Designing a minibinder against the glycerol operon regulatory protein

The target is the glycerol operon regulatory protein from Eubacteriales, or possibly one domain of it: MKSERDNVVQSLDRALDILEELSRHESGLGVTEIGSIVGLHKSTVHRLLHTLMLRGYVEKKNDTEKYRLGLKLISLGQARLDSMEIRSEARPFLQELMEQTQEAVHLCLWENGKVVYIDKVESRNSVLMYSRIGRVAPIHCTGVGKVIAAFQPEAEVIKIIKESGLVYKTDKTITQLDKLLKHFEEIRRQGYAIDDEEHDPGLRCVAAPVRDYKGNVIASISVAGPTIRVTKDRIEKELATMLIETANKISRQLGYRQ

The starting design is an 89-residue minibinder: HRTLTVEIEANLDGRLRTLTGEAEENPDGTFTVIFDLLDEEGRPLSPGVRARLREEDGRLRLEEVVVLNVDDPRASEVARRVHEERSRR

The predicted pose of the binder on its target:
């Protein structure tokens, strides 16, 4: 093990493992289940849960032996979102884009090798469940993910892909690395990405990159909706241009100069 | 606790091959299986695809399939076949 792991505080690491595992089980988990999953004795799990409960990070479901994430995590998440300059700067432009298109509009951030949804403006008829704030977007089959990944150092992207694999979502999902890298070349040439039913059948999205003052792609915005409304013709004739222009306005707010 | 054998047939390099994986029950009631890519003699070469399944009404339904060997197009075809065979249509 490299020296980085030698300095891990084990009890903290274990508590974080418990939180992350609880996040994957909405119905909750009991002490025995938690211990089995994270590889700990029941007594250790009880002590960790006690501490987490005292601070509001975990709560026990009413009249059950099951535990779930506590409300403290919501307040911490909101504080993090409120501190993001890009989110506050982008919001008026996202709202305007939704008004003009009447489709769902997203903002995603590139952070720690992941694409994360950090804002969403829904249209009156939009029901997109996969794009909850805080969720990670796959870099190979979402417009928001592909357009960011296309502009990152290739070696970093390849490392991410080889470590995680490529989830197969639809018959249109690109699951071969060489084909994906060629697809990224096209994204770089045209300046936007299309998710053509590659994540969900019947859904299409178009996405454009947002740049910081150094010109680095640090975020993306998208317009997403049903294929019958977000048609390829509509993308070509209006949405791609609108999206690129909006992304450029946001980038200028962040200090990017042409 | 429980273990199951899962088979999938795929046409790989012009040959119909049967790939087999052992699925062990996870604590949450799902099953994880890895399908290895095979050599010419049908022996395991490398992990190709990972699938997560859930038991519903006595059947195993696909929750997720991931191409692990992203460099080998056979892995993409196995993933496609797993998705076709085990997903809700």
């Amino acid at each position: 093990m490299k020296s980085e792991r030698d300095n891990v505080v084990q009890s903290l690491d274990r508590a974080l493992d418990i939180l992350e595992e609880l996040s994957r089980h909405e119905s909750g988990l009991g002490v025995t289940e938690i211990g089995s999953i994270v590889g700990l004795h029941k007594s250790t799990v009880h002590r960790l849960l006690h501490t987490l409960m005292l601070r509001g990070y975990v709560e026990k479901k009413n009249d059950t032996e099951k535990y779930r994430l506590g409300l403290k995590l919501i307040s911490l998440g909101q504080a993090r979102l409120d501190s993001m300059e890009i989110r506050s700067e982008a919001r008026p432009f996202l709202q305007e884009l939704m008004e003009q298109t009447q489709e769902a509009v997203h903002l995603c951030l590139w952070e720690n090798g992941k694409v994360v949804y950090i804002d969403k403006v829904e249209s009156r008829n939009s029901v997109l469940m996969y794009s909850r704030i805080g969720r990670v977007a796959p870099i190979h089959c979402t417009g928001v993910g592909k357009v960011i990944a296309a502009f990152q150092p290739e070696a970093e992207v390849i490392k991410i892909i080889k470590e995680s694999g490529l989830v197969y979502k639809t018959d249109k999902t690109i699951t071969q690395l060489d084909k994906l890298l060629k697809h990224f070349e096209e994204i770089r040439r045209q300046g936007y990405a299309i998710d053509d039913e590659e994540h969900d059948p019947g859904l299409r999205c178009v996405a454009a990159p947002v740049r910081d003052y150094k010109g680095n792609v640090i975020a993306s915005i998208s317009v997403a909706g049903p294929t019958i409304r977000v048609t390829k013709d509509r993308i070509e004739k209006e949405l791609a241009t609108m999206l690129i222009e909006t992304a450029n306005k946001i980038s200028r707010q962040l200090g990017y100069r042409q | 606790h429980r273990t199951l054998t899962v088979e999938i047939e795929a046409n790989l390099d012009g040959r119909l091959r049967t790939l087999t994986g052992e699925a062990e029950e996870n604590p949450d009631g799902t099953f994880t299986v890895i399908f290895d890519l095979l050599d010419e003699e049908g022996r395991p070469l490398s992990p190709g695809v990972r699938a997560r399944l859930r038991e519903e009404d006595g059947r195993l339904r696909l929750e997720e399939v991931v191409v692990l060997n992203v460099d080998d197009p056979r892995a993409s075809e196995v993933a496609r076949r797993v998705h076709e065979e085990r997903s809700r249509r």

The site centres on a target loop running from Gly165 to Lys169, with Ile161, Lys162, Thr175 and Leu177 nearby. The binder meets it with its fifth strand, the following loop and its helix. All structures and binding effects here are model predictions, so experiments might show something different. Each variant makes replacements in the incumbent, the best binder design so far.

Is a variant with glutamine in place of Asp28 and asparagine in place of Asp71 predicted to be the better binder? No, it is predicted to be worse. Gln28 gains a contact with the target's Ile37, but the other loop replacement, neutral Asn71, gives up a salt bridge to the target's Lys162. The lost charge pair may outweigh the new packing.

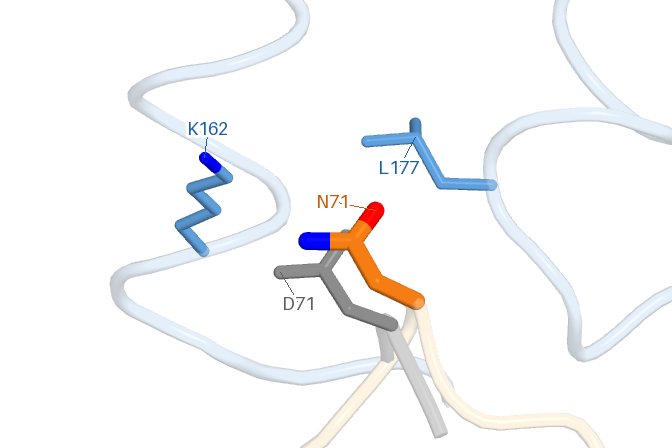
Asparagine in place of Asp71, with the old side chain gray, the new one orange, and the target's Lys162 and Leu177 blue. Dashes in these pictures mark polar contacts in a single prediction; some don't hold up in repeat predictions, and the text doesn't count them.

Would lysine in place of Pro27 and threonine in place of Ala79 disrupt binding? Yes, predicted binding suffers badly. In the incumbent, loop residue Pro27 grazes the target's Ser36 and Ile37, while Ala79 in the helix rests against the target's Tyr168. Branched threonine might crowd that ring, but the variant has no reliable bound structure in which to check.

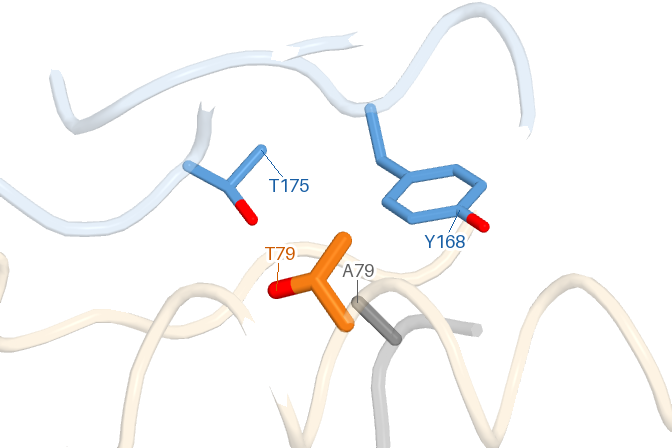
Threonine in place of Ala79, overlaid on the incumbent's pose beside the target's Tyr168 and Thr175.

What do glycine in place of Ala79 and leucine in place of Arg80 do to binding strength? It falls sharply in the prediction. Both original helix residues lie against the target's Tyr168, and without them the binder's placement becomes uncertain. Glycine can loosen a helix and leucine lacks arginine's reach, so either could contribute.

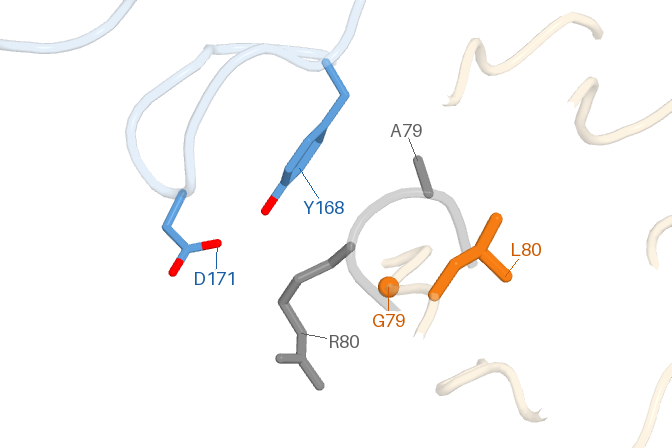
Glycine and leucine in place of Ala79 and Arg80, overlaid on the incumbent's pose near the target's Tyr168 and Asp171.

Do serine in place of Val66 and methionine in place of Ala79 make a better binder? No, the prediction is far worse, with no convincing docking. Val66 on the fifth strand had covered the target's Gly165, Leu166 and Val167, a largely nonpolar patch that probably suits serine poorly. Methionine may also be too long to sit beside the target's Tyr168.

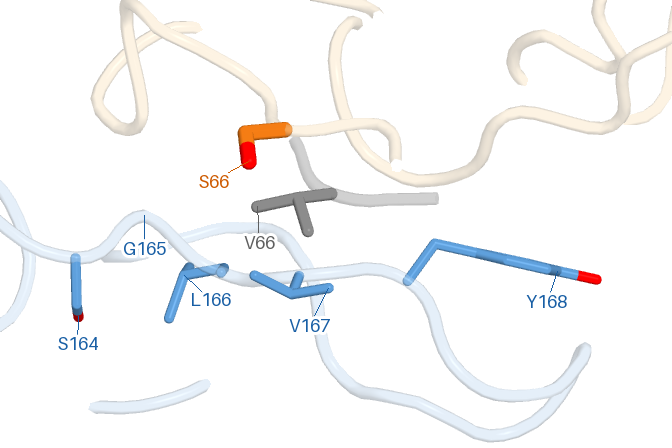
Serine in place of Val66, alongside target residues Ser164 through Tyr168.

Would valine in place of Ile8 and tyrosine in place of Arg86 disrupt binding? No, they enhance predicted binding, and both pass into the new incumbent. Neither position 8 in the first strand nor position 86 in the helix holds a lasting target contact, before or after, so the contacts do not explain the gain.

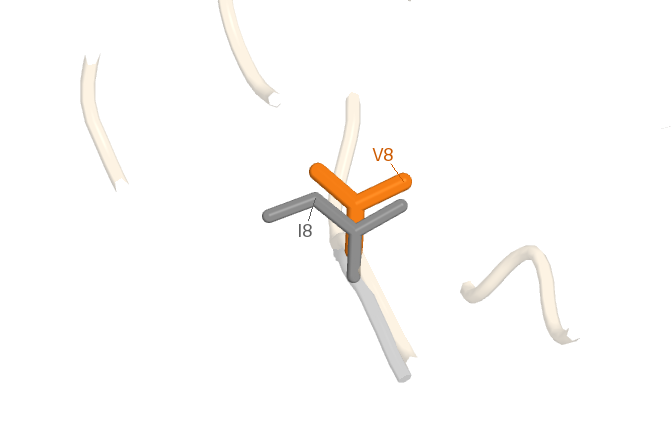
Valine in place of Ile8, with no target residue near enough to draw.

How does binding respond to aspartate in place of Glu64 and lysine in place of Asp71? Its computed strength drops greatly. The shorter Asp64 loses the strand's contact with the target's Val167. Lys71 puts a positive charge near the target's Lys162, probably turning the former salt bridge into a repulsion.

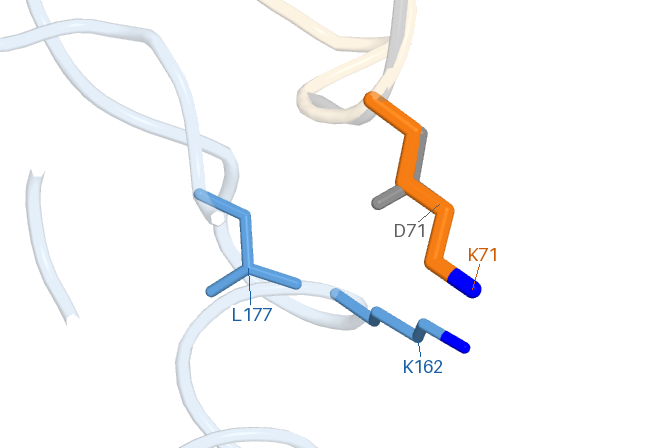
Lysine in place of Asp71, near the target's Lys162 and Leu177.

Is the binder expected to improve with leucine in place of Val70 and lysine in place of Arg80? No, it is predicted to be worse. Lys80 still lies against the target's Tyr168. In the loop, Leu70 keeps the backbone hydrogen bond to the target's Leu177, but trades packing against that residue and Gly165 for contact with Lys162. The binder's Asp71 loses its salt bridge to that lysine, perhaps because the larger leucine intrudes.

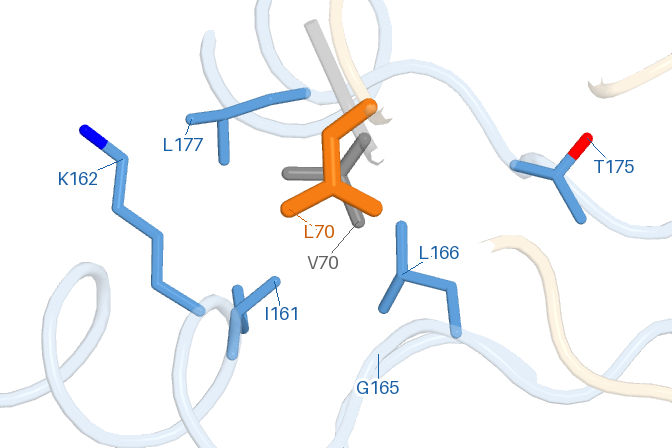
Leucine in place of Val70, among the target's Ile161, Lys162, Leu166 and Leu177.

Would histidine in place of Arg50 and glutamine in place of Ala79 interfere with binding? Yes, modelled binding is severely disrupted, and no dependable arrangement emerges. Arg50 on the fourth strand had only brushed the target's Ser164. Suspicion therefore falls more on glutamine, which brings polar bulk to where alanine met the target's Tyr168.

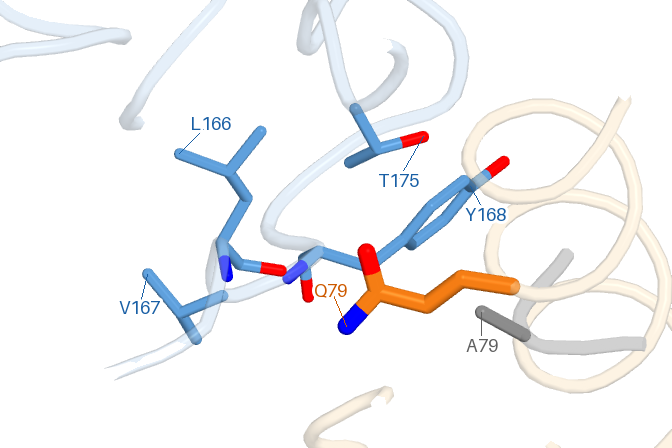
Glutamine in place of Ala79, overlaid on the incumbent's pose by the target's Leu166, Val167, Tyr168 and Thr175.

What is the impact of valine in place of Glu64 and phenylalanine in place of Ala79? Predicted binding strength decreases steeply. The original residues touched the target's Val167 and Tyr168, respectively, and the variant cannot be placed with confidence. Aromatic rings can stack, but a space that fits alanine's methyl group may have no room for one.

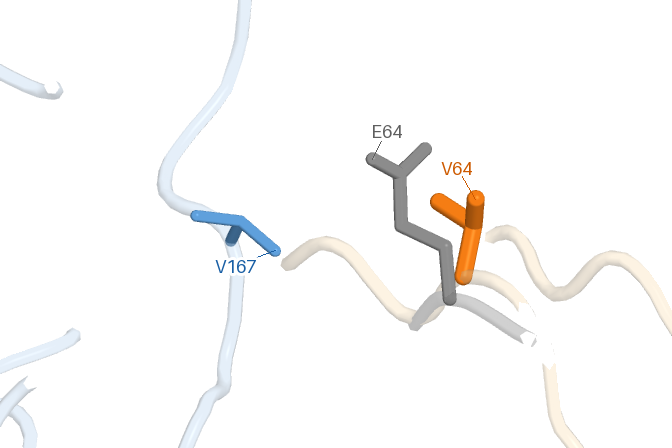
Valine in place of Glu64, overlaid on the incumbent's pose next to the target's Val167.

Does a variant with isoleucine in place of Val66 and proline in place of Arg80 beat the incumbent? No, it is predicted to bind far worse, and its position on the target is unresolved. Isoleucine is a modest change on the strand. Proline seems the likelier cause, since it removes a side chain that leaned on the target's Tyr168 and tends to break helices.

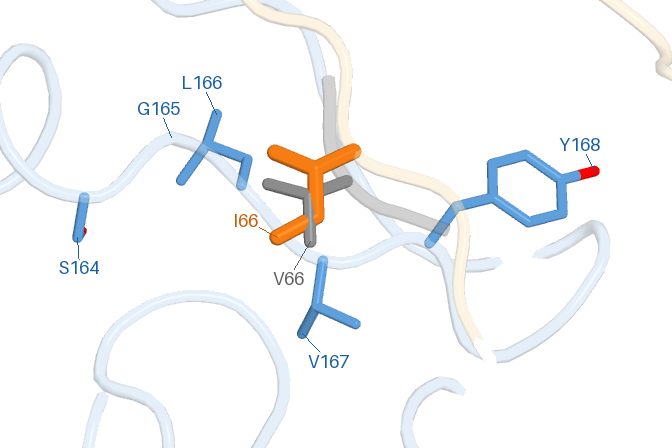
Isoleucine in place of Val66, overlaid on the incumbent's pose along target residues Ser164 through Tyr168.

Would leucine in place of Val66 and glutamate in place of Asp71 disturb binding? Yes, computed binding weakens. Yet Leu66 still covers the target's Gly165 through Val167, and Glu71 keeps the salt bridge to the target's Lys162 while also resting against it. The contacts offer no clear explanation, though side-chain shape or flexibility may matter.

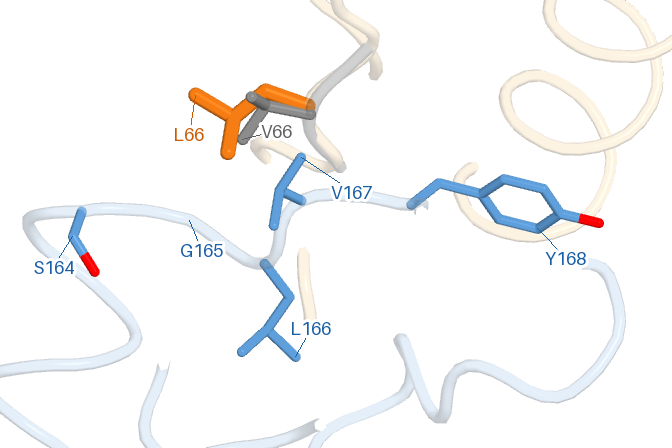
Leucine in place of Val66, facing target residues Ser164 through Tyr168.

What happens to binding with glycine in place of Val65 and tryptophan in place of Val70? Its predicted strength plunges, leaving no trustworthy complex. The valines had supplied both packing and backbone hydrogen bonds, Val65 to the target's Tyr168 and Val70 to its Leu177. Glycine may slacken the strand, while tryptophan may overfill the space by the target's Ile161 and Leu166.

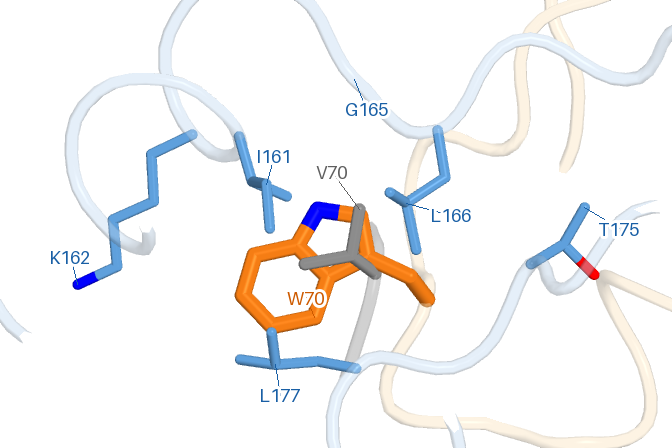
Tryptophan in place of Val70, among the target's Ile161, Lys162, Leu166 and Leu177.

Is a variant with isoleucine in place of Val65 and glutamine in place of His83 the better binder? No, it is predicted to be worse. Both positions keep their contacts with the target's Tyr168, but Gln83 in the helix lacks histidine's hydrogen bond to the backbone of the target's Lys169. The binder's Glu64 and Val66 also lose contact with the target's Val167 and Leu166, respectively, suggesting a shifted strand.

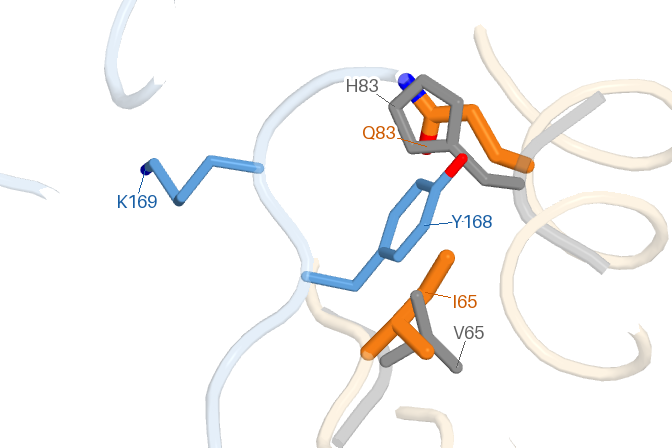
Isoleucine and glutamine in place of Val65 and His83, beside the target's Tyr168 and Lys169.

Would isoleucine in place of Val66 and arginine in place of Asp71 disrupt binding? Yes, it is expected to weaken. Ile66 loses contact with the target's Leu166. Arg71 reaches the target's Leu177 but sets a like charge beside its Lys162, where the salt bridge was. This variant does dock with Ile66, which supports the earlier suspicion of Pro80.

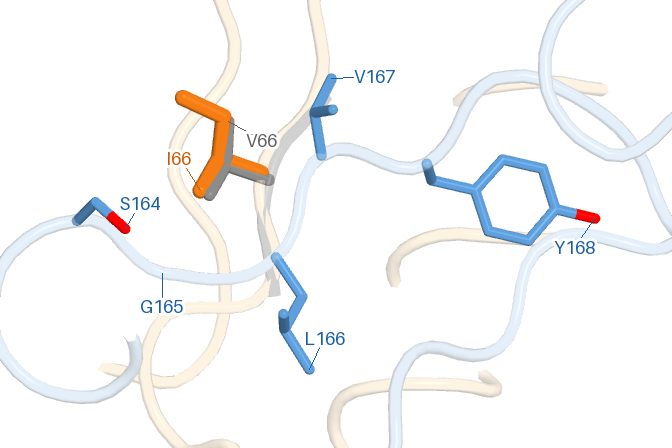
Isoleucine in place of Val66, next to target residues Ser164 through Tyr168.

How do isoleucine in place of Val70 and glycine in place of Ala79 affect binding strength? It decreases in the model. Ile70 keeps the backbone hydrogen bond and most of the packing, exchanging the target's Gly165 for Lys162. Gly79 hardly reaches the target's Tyr168, and the binder's Val65 stops packing against that residue too. Alanine's methyl group may help seat the ring.

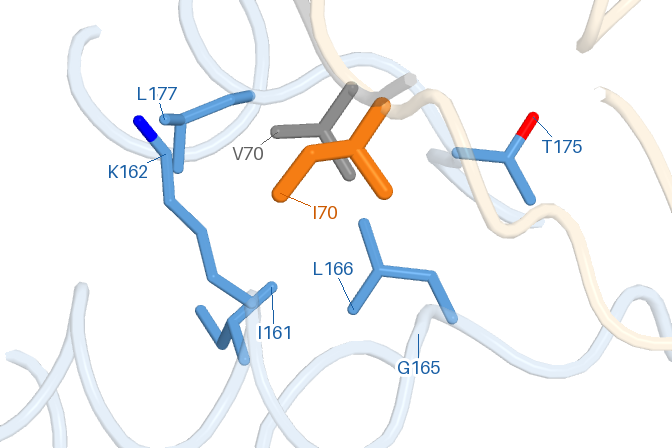
Isoleucine in place of Val70, among the target's Ile161, Lys162, Leu166 and Leu177.

Do serine in place of Thr30 and threonine in place of Ile34 give a better binder? Yes, it is predicted to be better, and it becomes the incumbent. Both positions lie on the third strand, with no persistent target contact before or after. The binder's Val70 gains packing against the target's Lys162, so the effect may be indirect, and neither replacement can be credited alone.

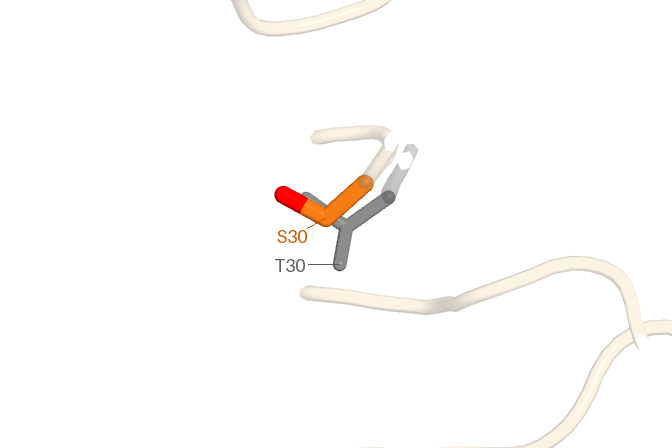
Serine in place of Thr30, with no target residue close enough to show.

The best design overall thus carries Val8, Ser30, Thr34 and Tyr86. It has a confidently modelled interface and is predicted to bind far better than the start. Its sequence is: HRTLTVEVEANLDGRLRTLTGEAEENPDGSFTVTFDLLDEEGRPLSPGVRARLREEDGRLRLEEVVVLNVDDPRASEVARRVHEEYSRR

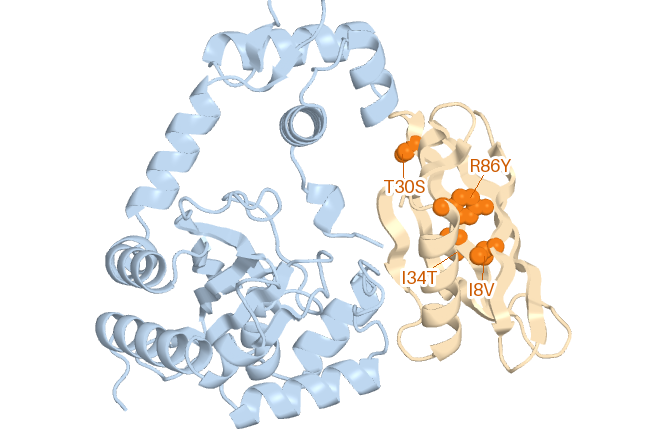
The whole final complex, with the target pale blue, the binder pale orange and side chains that differ from the start as orange spheres.

What, then, does this target want? The predictions favor a binder strand that pairs with the target's loop, with Val65 and Val67 making backbone hydrogen bonds to the target's Tyr168 and Leu166, and Glu64 and Val66 lying against its Val167. In the binder's following loop, they favor compact, nonpolar Val70 among the target's Ile161, Leu166 and Leu177, and short, acidic Asp71 opposite its Lys162. In the helix, Ser76 hydrogen bonds to the target's Thr175, while small Ala79, long Arg80 and His83 gather around its Tyr168, with the histidine also bonding to the backbone of its Lys169.

The predictions disfavor a positive charge at binder position 71, extra bulk at 70 or 79, and glycine or proline in the contacting strand and helix. Even conservative interface replacements fare worse, although all come in pairs, so individual preferences remain inferences. The predicted gains come from keeping the contact residues and changing positions that make no steady contact with the target.